Designing a minibinder against a DUF1307 domain-containing protein from Erysipelotrichaceae

Target sequence: MKKFLAFACAAVLLAGCGSSEPKKETKTCSMEEAGMKMSIKMDAEDDVIKKMEMSYVFPGSMLGGDVSKLKEDDLKTMGDAVLSQLGIKEGEGIAAVFKADGKDLKATINIDLTKADTDILKKQFKMEGNTKNIKLSETVKSGEADGATCK

Starting binder sequence: MNKEKAKELLEKAIEALKAGNFMKAIPYYLAFQAIINIYIIYEDKEEVKEFYEENKELYREYLELLEEQ

Co-folded model of the target and the binder:
Amino acid sequence: MKKFLAFACAAVLLAGCGSSEPKKETKTCSMEEAGMKMSIKMDAEDDVIKKMEMSYVFPGSMLGGDVSKLKEDDLKTMGDAVLSQLGIKEGEGIAAVFKADGKDLKATINIDLTKADTDILKKQFKMEGNTKNIKLSETVKSGEADGATCK
Amino acid sequence: MNKEKAKELLEKAIEALKAGNFMKAIPYYLAFQAIINIYIIYEDKEEVKEFYEENKELYREYLELLEEQ
Repeated sequence: MKKFLAFACAAVLLAGCGSSEPKKETKTCSMEEAGMKMSIKMDAEDDVIKKMEMSYVFPGSMLGGDVSKLKEDDLKTMGDAVLSQLGIKEGEGIAAVFKADGKDLKATINIDLTKADTDILKKQFKMEGNTKNIKLSETVKSGEADGATCK
Repeated sequence: MNKEKAKELLEKAIEALKAGNFMKAIPYYLAFQAIINIYIIYEDKEEVKEFYEENKELYREYLELLEEQ
């Protein structure tokens, strides 16, 4: 067995280094509902989701107001209101940003699943099971079953 | 304020929660909140107060469904 270990060490010098590298993958699932554009970008390592970016575009016609006149302070107030209603404090691995894009309103929610409070993820984002072990492949399948396009 | 659109969006968020589809509820709720905040910013806050009084049971239903999930 010592000869085998010495031979295996020589083989490791040639080939073994790749087996310890995490497999990184990014998927973006998107759909449109009632004129709202929605997407979720998910970054995973070894099929475990580490980060999510949820993006939404609300057409100005749906909102009934002139979004182009919203100032930075107004947009910050909207983001703070969303987080507050979700029971989320800024800096806990979850951030919400509103931005005007012409007459349309864009909202982005960023979630770091490695930092965010597990109870918030389960209660407010309805993530089931172990929030540190949510599988990208299963999430993509579920999104496609609900009518999303994932790439 | 487009009270009818705001109410419709909140109702659709509730419908999505009842169907167990939280991911569909989020955009409807965000659009609802956007209308409310735009109206507060540009319009009379009194109409927003009236909307909440007229629809407070609907809003309570949303919050209860969110808690039950």

Every structure and binding outcome described here is computed, not measured.

1. Problem: Binder L9 grazes target M62, binder Y28 lies against target E33 and M36 and hydrogen-bonds to E33, and binder A34 brushes target L63, M78 and L105. What does L9F/Y28W/A34R do? Solution: By the model, this candidate is much less likely to bind, so the starting design remains the incumbent. No reliable complex emerges. A long, charged arginine may fit poorly among those nonpolar residues, but all three mutations add bulk.

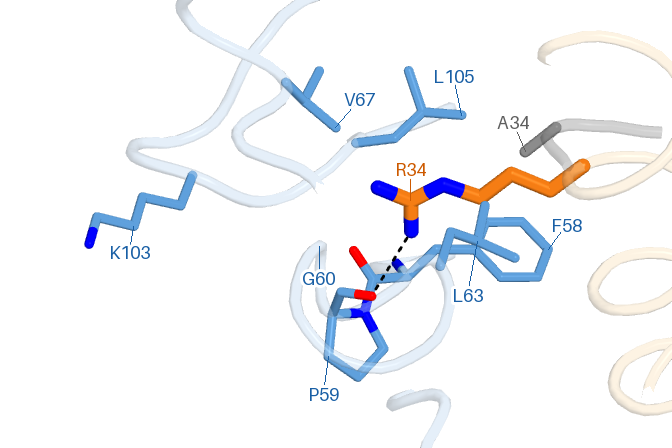
A34R near target F58, L63 and L105, with the old side chain gray, the new one orange and target residues blue. In every panel, a dashed line is a polar contact in that particular model; the description keeps to bonds found in a majority of the models.

2. Problem: Binder K5 and Q33 skim target M62 and Q85, respectively, and binder L66 makes a backbone hydrogen bond to target K126. How does K5R/Q33L/L66V fare? Solution: The model finds it much more likely to bind, and it becomes the incumbent. R5 hydrogen-bonds to the backbone of target S61 and M62, L33 packs against target V82 and Q85, and V66 keeps the backbone bond while adding target K123. Any of these firmer contacts could contribute.

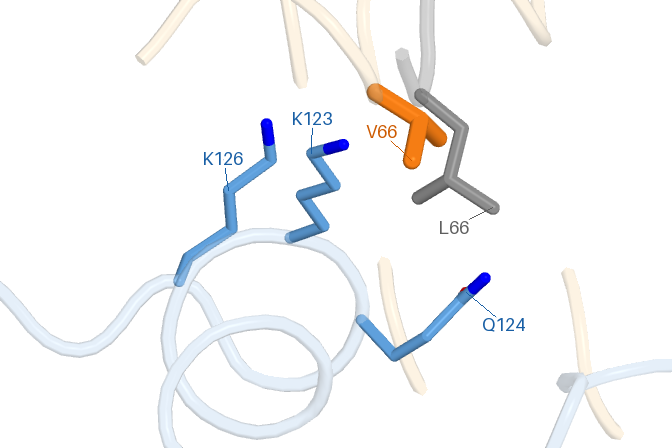
L66V beside target K123, Q124 and K126.

3. Problem: Binder P27 rests on target M36, M38 and Y56, binder A31 meets target F58, and binder Y62 has no lasting partner. What follows from P27V/A31F/Y62Q? Solution: Binding becomes much less likely by the model, and the incumbent stays. The binder cannot be placed with confidence. One possibility is that a phenyl ring finds no room where alanine already reaches target F58.

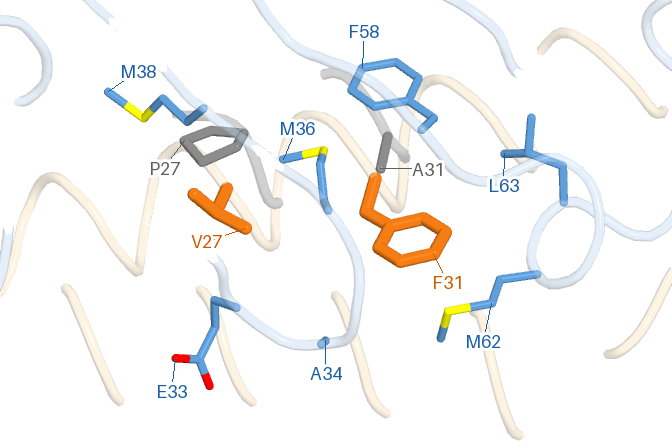
A31F and P27V near target M36, M38 and F58.

4. Problem: Binder N37 touches target M78 and hydrogen-bonds to target Q85, binder Q69 touches target K122, and binder Y62 is off the interface. Does N37Q/Y62L/Q69N help? Solution: The model rates it much less likely to bind, and it is dropped. Q37 lies against target M78 and A81 without the hydrogen bond, and neither L62 nor N69 holds a contact. Glutamine's extra methylene may carry the amide out of bonding position.

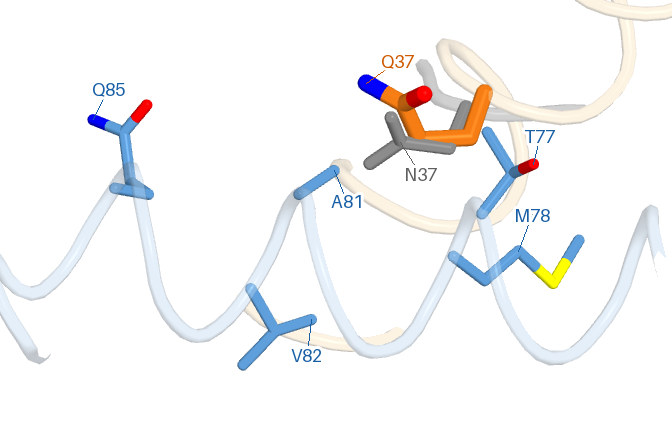
N37Q beside target M78, A81 and Q85.

5. Problem: Binder F22 leans on target K126, binder L65 bonds to it through the backbone, and binder L30 nestles against target Y56, F58 and I109. What comes of F22W/L30F/L65M? Solution: This candidate is much less likely to bind, by the model, and is set aside. W22 adds target I40 and F30 adds target L86 and F125, while M65 loses the backbone bond. That loss, or crowding by the larger rings, may outweigh the added contact.

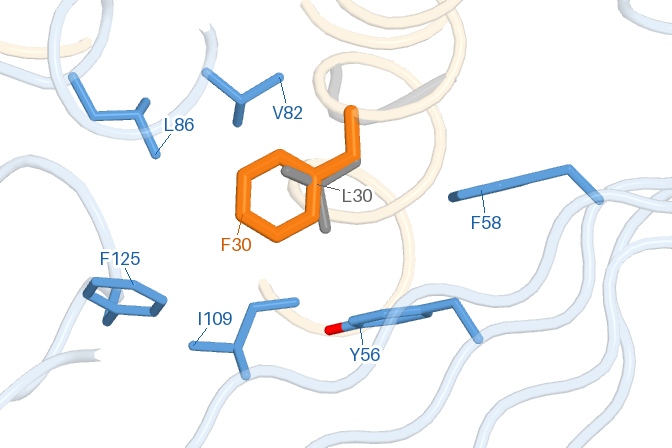
L30F among target Y56, F58, L86 and I109.

6. Problem: Binder M23 contacts target M31, binder P27 covers target M36, M38 and Y56, and binder Y39 has no steady partner. What is the effect of M23S/P27G/Y39A? Solution: The model judges it more likely to bind, making it the new incumbent. S23 touches target F4 and forms a backbone hydrogen bond to target Y56, G27 makes only light contact, and A39 makes none. Smaller residues may let the binder's second helix settle closer to the target's strands.

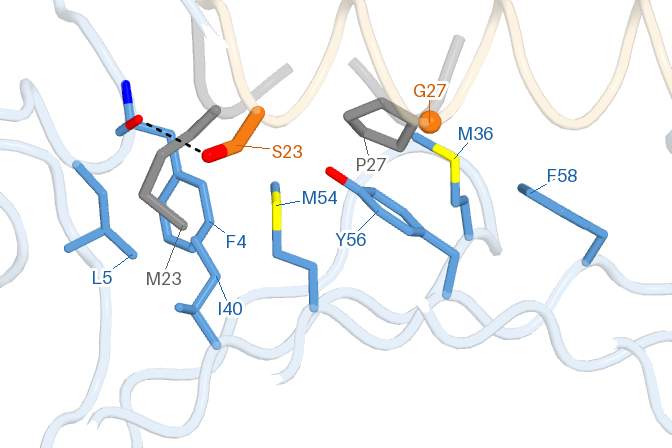
M23S and P27G near target F4, M36 and Y56.

7. Problem: Binder N21 grazes target F4, binder N37 hydrogen-bonds to target Q85, and binder V66 engages target K123 and K126. How does N21D/N37F/V66L compare? Solution: It is less likely to bind, by the model, and the incumbent holds. F37 trades the hydrogen bond for packing on target M78 and A81, L66 retains only glancing contacts, and D21 has no partner. Nonpolar contact at 37 may be a poor substitute for the polar link.

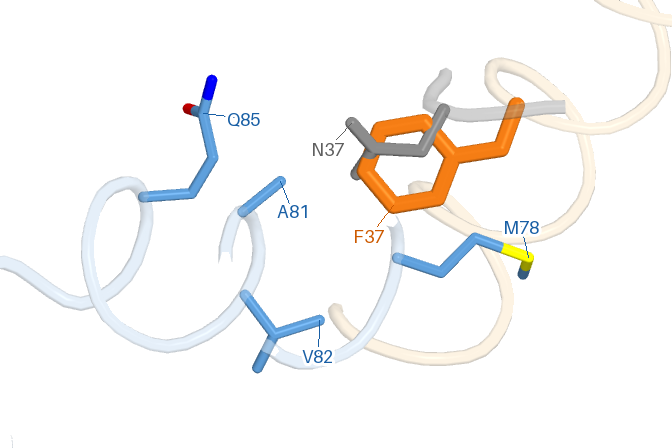
N37F beside target M78, A81 and Q85.

8. Problem: Binder L9 packs against target M62, binder K24 forms a salt bridge with target E33, and binder L33 covers target V82 and Q85. What happens with L9V/K24Y/L33N? Solution: The model makes binding less likely, so these mutations are discarded. V9 keeps its contact, Y24 lies on target M31, E33 and M38 without a salt bridge, and N33 reaches only target V82. Losing the charge pair and a nonpolar side chain could both be costly.

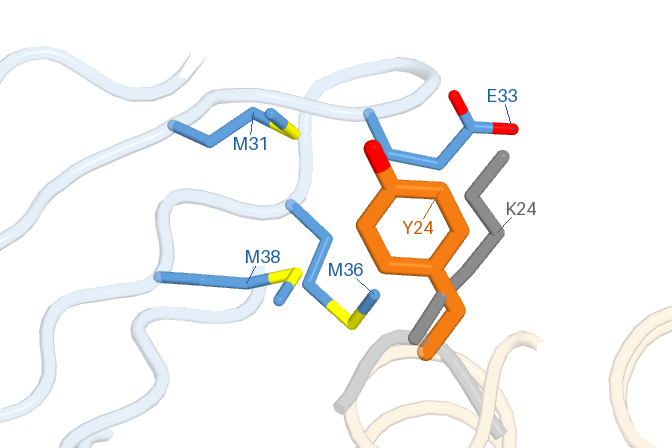
K24Y near target M31, E33 and M38.

9. Problem: Binder Y28 rests on target M36, binder Y29 on target L86, and binder V66 on target K123, with a backbone bond to target K126. Where does Y28H/Y29H/V66L lead? Solution: The candidate is much less likely to bind, by the model, and goes no further. Both histidines barely reach the target, and L66 keeps the backbone bond but loses the packing. Smaller, more polar rings probably cover methionine and leucine less well.

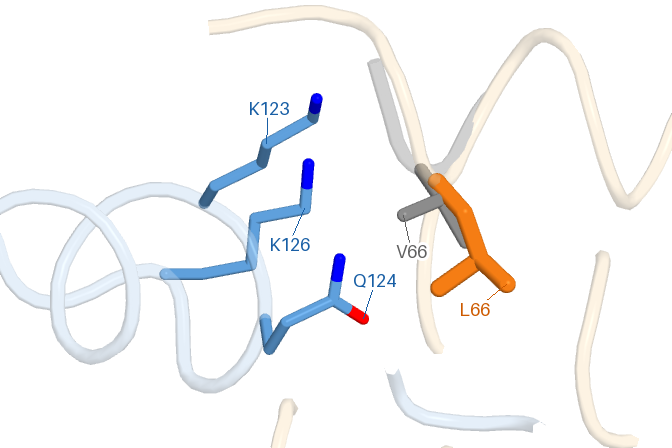
V66L beside target K123, Q124 and K126.

10. Problem: Binder N37 hydrogen-bonds to target Q85, binder I41 lies against target D74 and T77, and binder E68 brushes target K126. What does N37Q/I41T/E68D bring? Solution: Binding is less likely by the model, and the incumbent is kept. Q37 again lacks the hydrogen bond, T41 only skims target D74, and D68 changes little. The binder's grip on this target helix appears to loosen, although binder Y29 picks up a bond to target Q85.

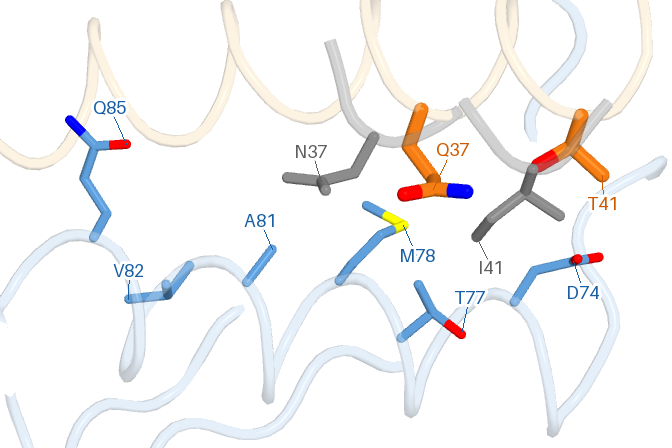
N37Q and I41T along target D74, T77, M78 and Q85.

11. Problem: Binder F22 and L65 both contact target K126, the latter through a backbone bond, and binder K24 pairs with target E33. How does F22Y/K24R/L65V do? Solution: The model finds it about as likely to bind, and the incumbent stays. Y22 keeps its contact and R24 preserves the salt bridge, suggesting that either positive residue serves. V65 loses its bond with no evident net cost, which weakens that explanation for candidate 5.

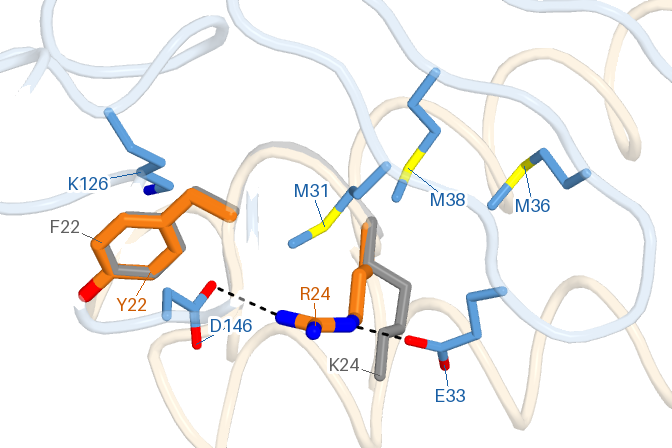
K24R and F22Y with target E33, M38 and K126.

12. Problem: Binder L9 touches target M62, binder A31 touches target F58, and binder I38 spans target L70 and M78. What results from L9K/A31Q/I38L? Solution: By the model it is much less likely to bind, and it is rejected. K9 hardly reaches target M62, L38 keeps only target L70, and Q31 extends to target L63 as well as F58. Charged and polar groups probably suit this greasy surface poorly.

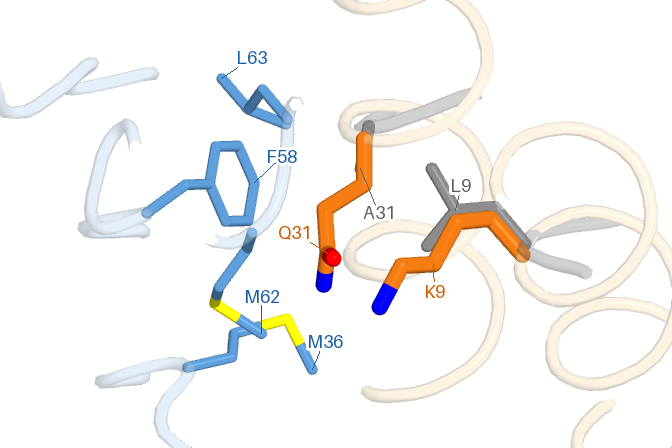
A31Q and L9K near target F58, M62 and L63.

13. Problem: Binder Y29 contacts target L86, binder A31 contacts target F58, and binder Y42 packs on target L70 and hydrogen-bonds to target D74 and the K69 backbone. What about Y29H/A31K/Y42E? Solution: The model rates binding much less likely, leaving the incumbent in place. There is no dependable complex to inspect. K31 could bury a charge against target F58, and E42 could repel target D74.

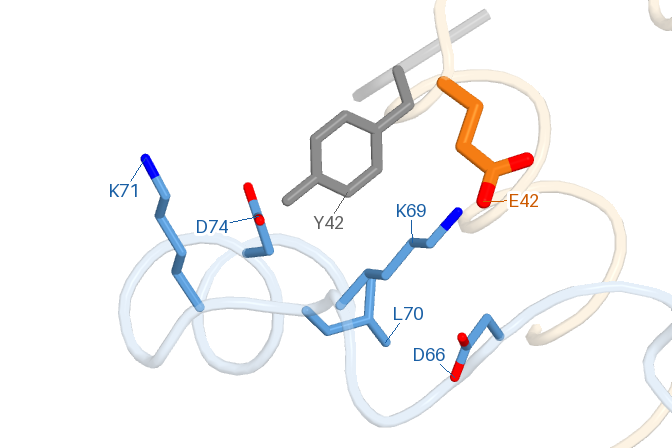
Y42E near target K69, L70 and D74.

14. Problem: Binder A16 and Y52 have no steady target contacts, while binder A34 grazes target L63, M78, F98 and L105. What does A16K/A34S/Y52F change? Solution: This candidate is more likely to bind, by the model, and takes over as incumbent. K16 forms a salt bridge with target E33, S34 stays in light contact with its nonpolar neighbors, and F52 remains off the interface. The new charge pair is a plausible cause, though it is not tested alone.

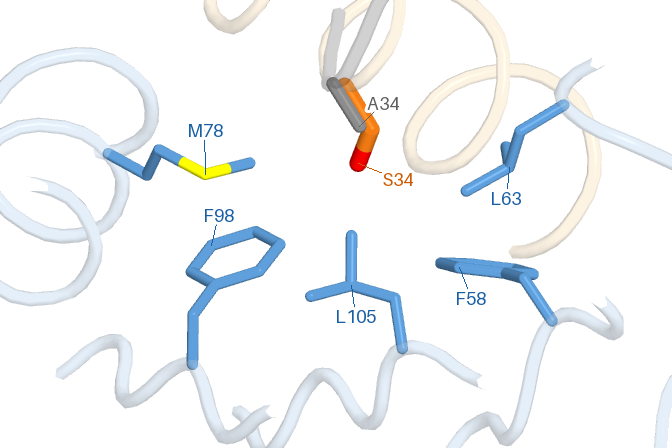
A34S among target F58, L63, M78, F98 and L105.

15. Problem: Binder L30 sits against target Y56, F58 and I109, binder E67 forms a salt bridge with target K123, and binder Q69 skims target K122 and K123. How does L30A/E67K/Q69Y turn out? Solution: The model considers it much less likely to bind, and it is dropped. A30 touches target L86 and F58 but loses Y56 and I109, K67 loses its partner, and Y69 rests on target K126. An underfilled hydrophobic patch and a reversed charge are both reasonable suspects.

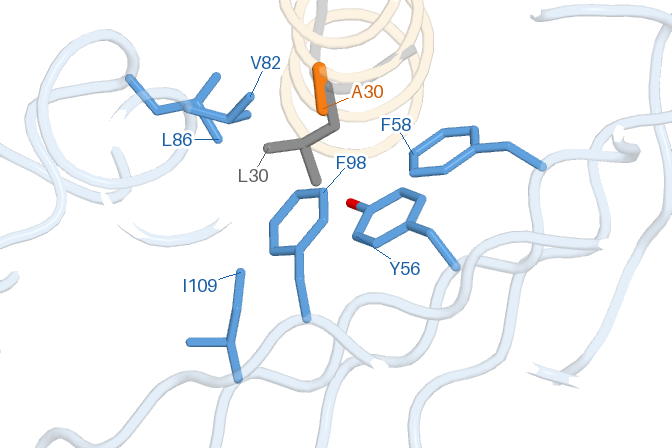
L30A among target Y56, F58, L86 and I109.

16. Problem: Binder R5 hydrogen-bonds to the backbone of target M62, binder G27 lightly touches target M36, Y56 and F58, and binder L30 packs on target Y56, F58 and I109. What follows from R5M/G27V/L30F? Solution: Binding is less likely by the model, so the incumbent remains. M5 loses the hydrogen bond, while V27 and F30 add packing. Binder S23 also loses its backbone bond to target Y56, hinting that extra bulk pushes the helix away.

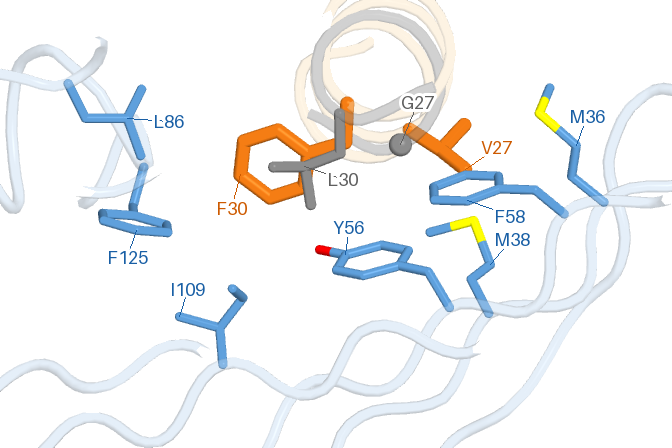
L30F and G27V near target M36, M38, Y56 and F58.

17. Problem: Binder I14 is off the interface, binder F22 leans on target K126, and binder Y42 leans on target L70. What is the effect of I14V/F22A/Y42K? Solution: It is about as likely to bind, by the model, and is not adopted. A22 still touches target K126, while V14 and K42 hold no contacts. Neither aromatic ring seems essential.

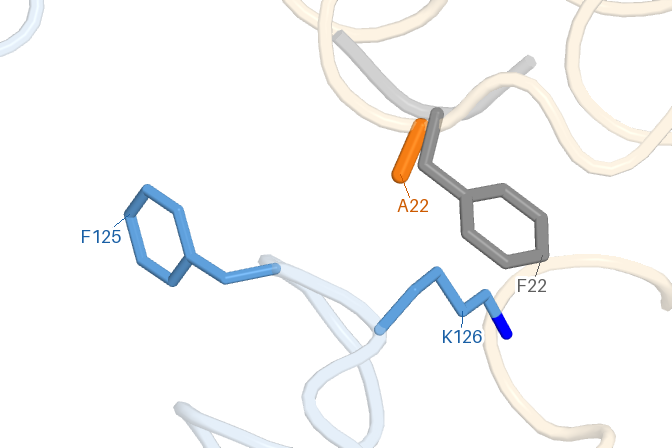
F22A beside target F125 and K126.

18. Problem: Binder F22 contacts target K126, binder I26 packs against target M54, Y56 and F125, and binder N37 hydrogen-bonds to target Q85. How does F22S/I26L/N37D fare? Solution: The model leaves the likelihood of binding about level, and the incumbent stands. All three new residues keep those interactions. Aspartate matches asparagine in length, which may be why it retains the bond that glutamine and phenylalanine lose.

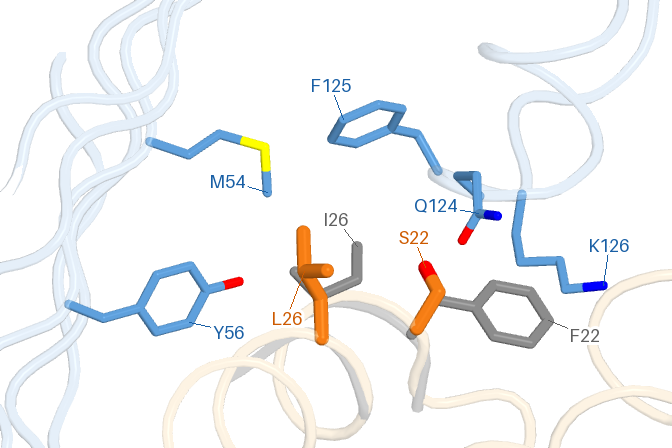
I26L and F22S near target M54, Y56, F125 and K126.

19. Problem: Binder F22 touches target K126, binder Y42 touches target L70, and binder E67 pairs with target K123. What comes of F22Q/Y42M/E67D? Solution: By the model, binding is about equally likely, and the incumbent is retained. Q22 keeps its contact, M42 grazes target K69 and L70, and D67 loses the salt bridge. That bridge appears dispensable, pointing more toward L30A or the charge reversal in candidate 15.

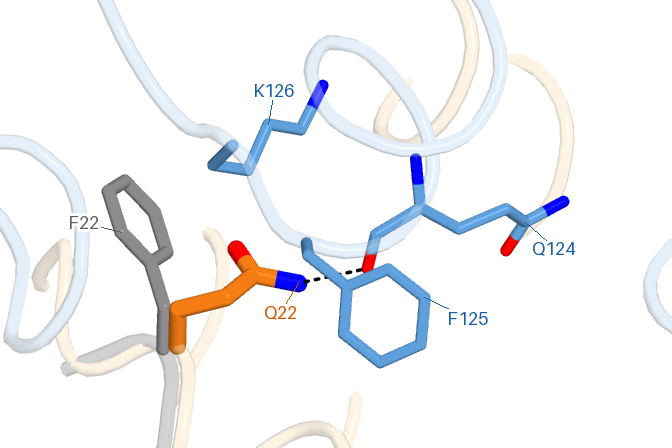
F22Q beside target Q124, F125 and K126.

The best design is candidate 14, which carries K5R/Q33L/L66V, M23S/P27G/Y39A and A16K/A34S/Y52F. Its interface is confidently predicted, and by the model it is much more likely to bind than the starting design.

Final binder sequence: MNKERAKELLEKAIEKLKAGNFSKAIGYYLAFLSIINIAIIYEDKEEVKEFFEENKELYREYLELVEEQ

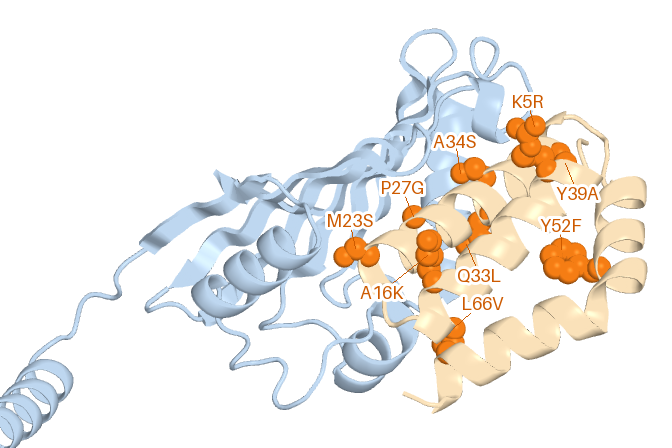
The whole final complex, with the target pale blue, the binder pale orange and side chains that differ from the start as orange spheres.

What does this target want? Mutations always come in groups, so preferences at single positions are inferences. The predictions favor a binder helix laid against the hydrophobic surface around target M54, Y56, F58 and I109, with isoleucine or leucine at binder position 26, leucine at 30, and small residues at 23, 27, 31 and 34. They also favor keeping binder L9, Y28, Y29, L33, I38 and I41 as surrounding packing, and V66 against target K123.

The favored polar anchors are binder R5 for the target M62 backbone, positive residues at binder 16 and 24 for target E33, and asparagine or aspartate at binder 37 for target Q85. Binder positions 22 and 42 accept several side chains. The predictions argue against bulky or charged residues at 31 and 34, valine at 27, alanine or phenylalanine at 30, histidine in place of the tyrosines at 28 and 29, and longer side chains at 37.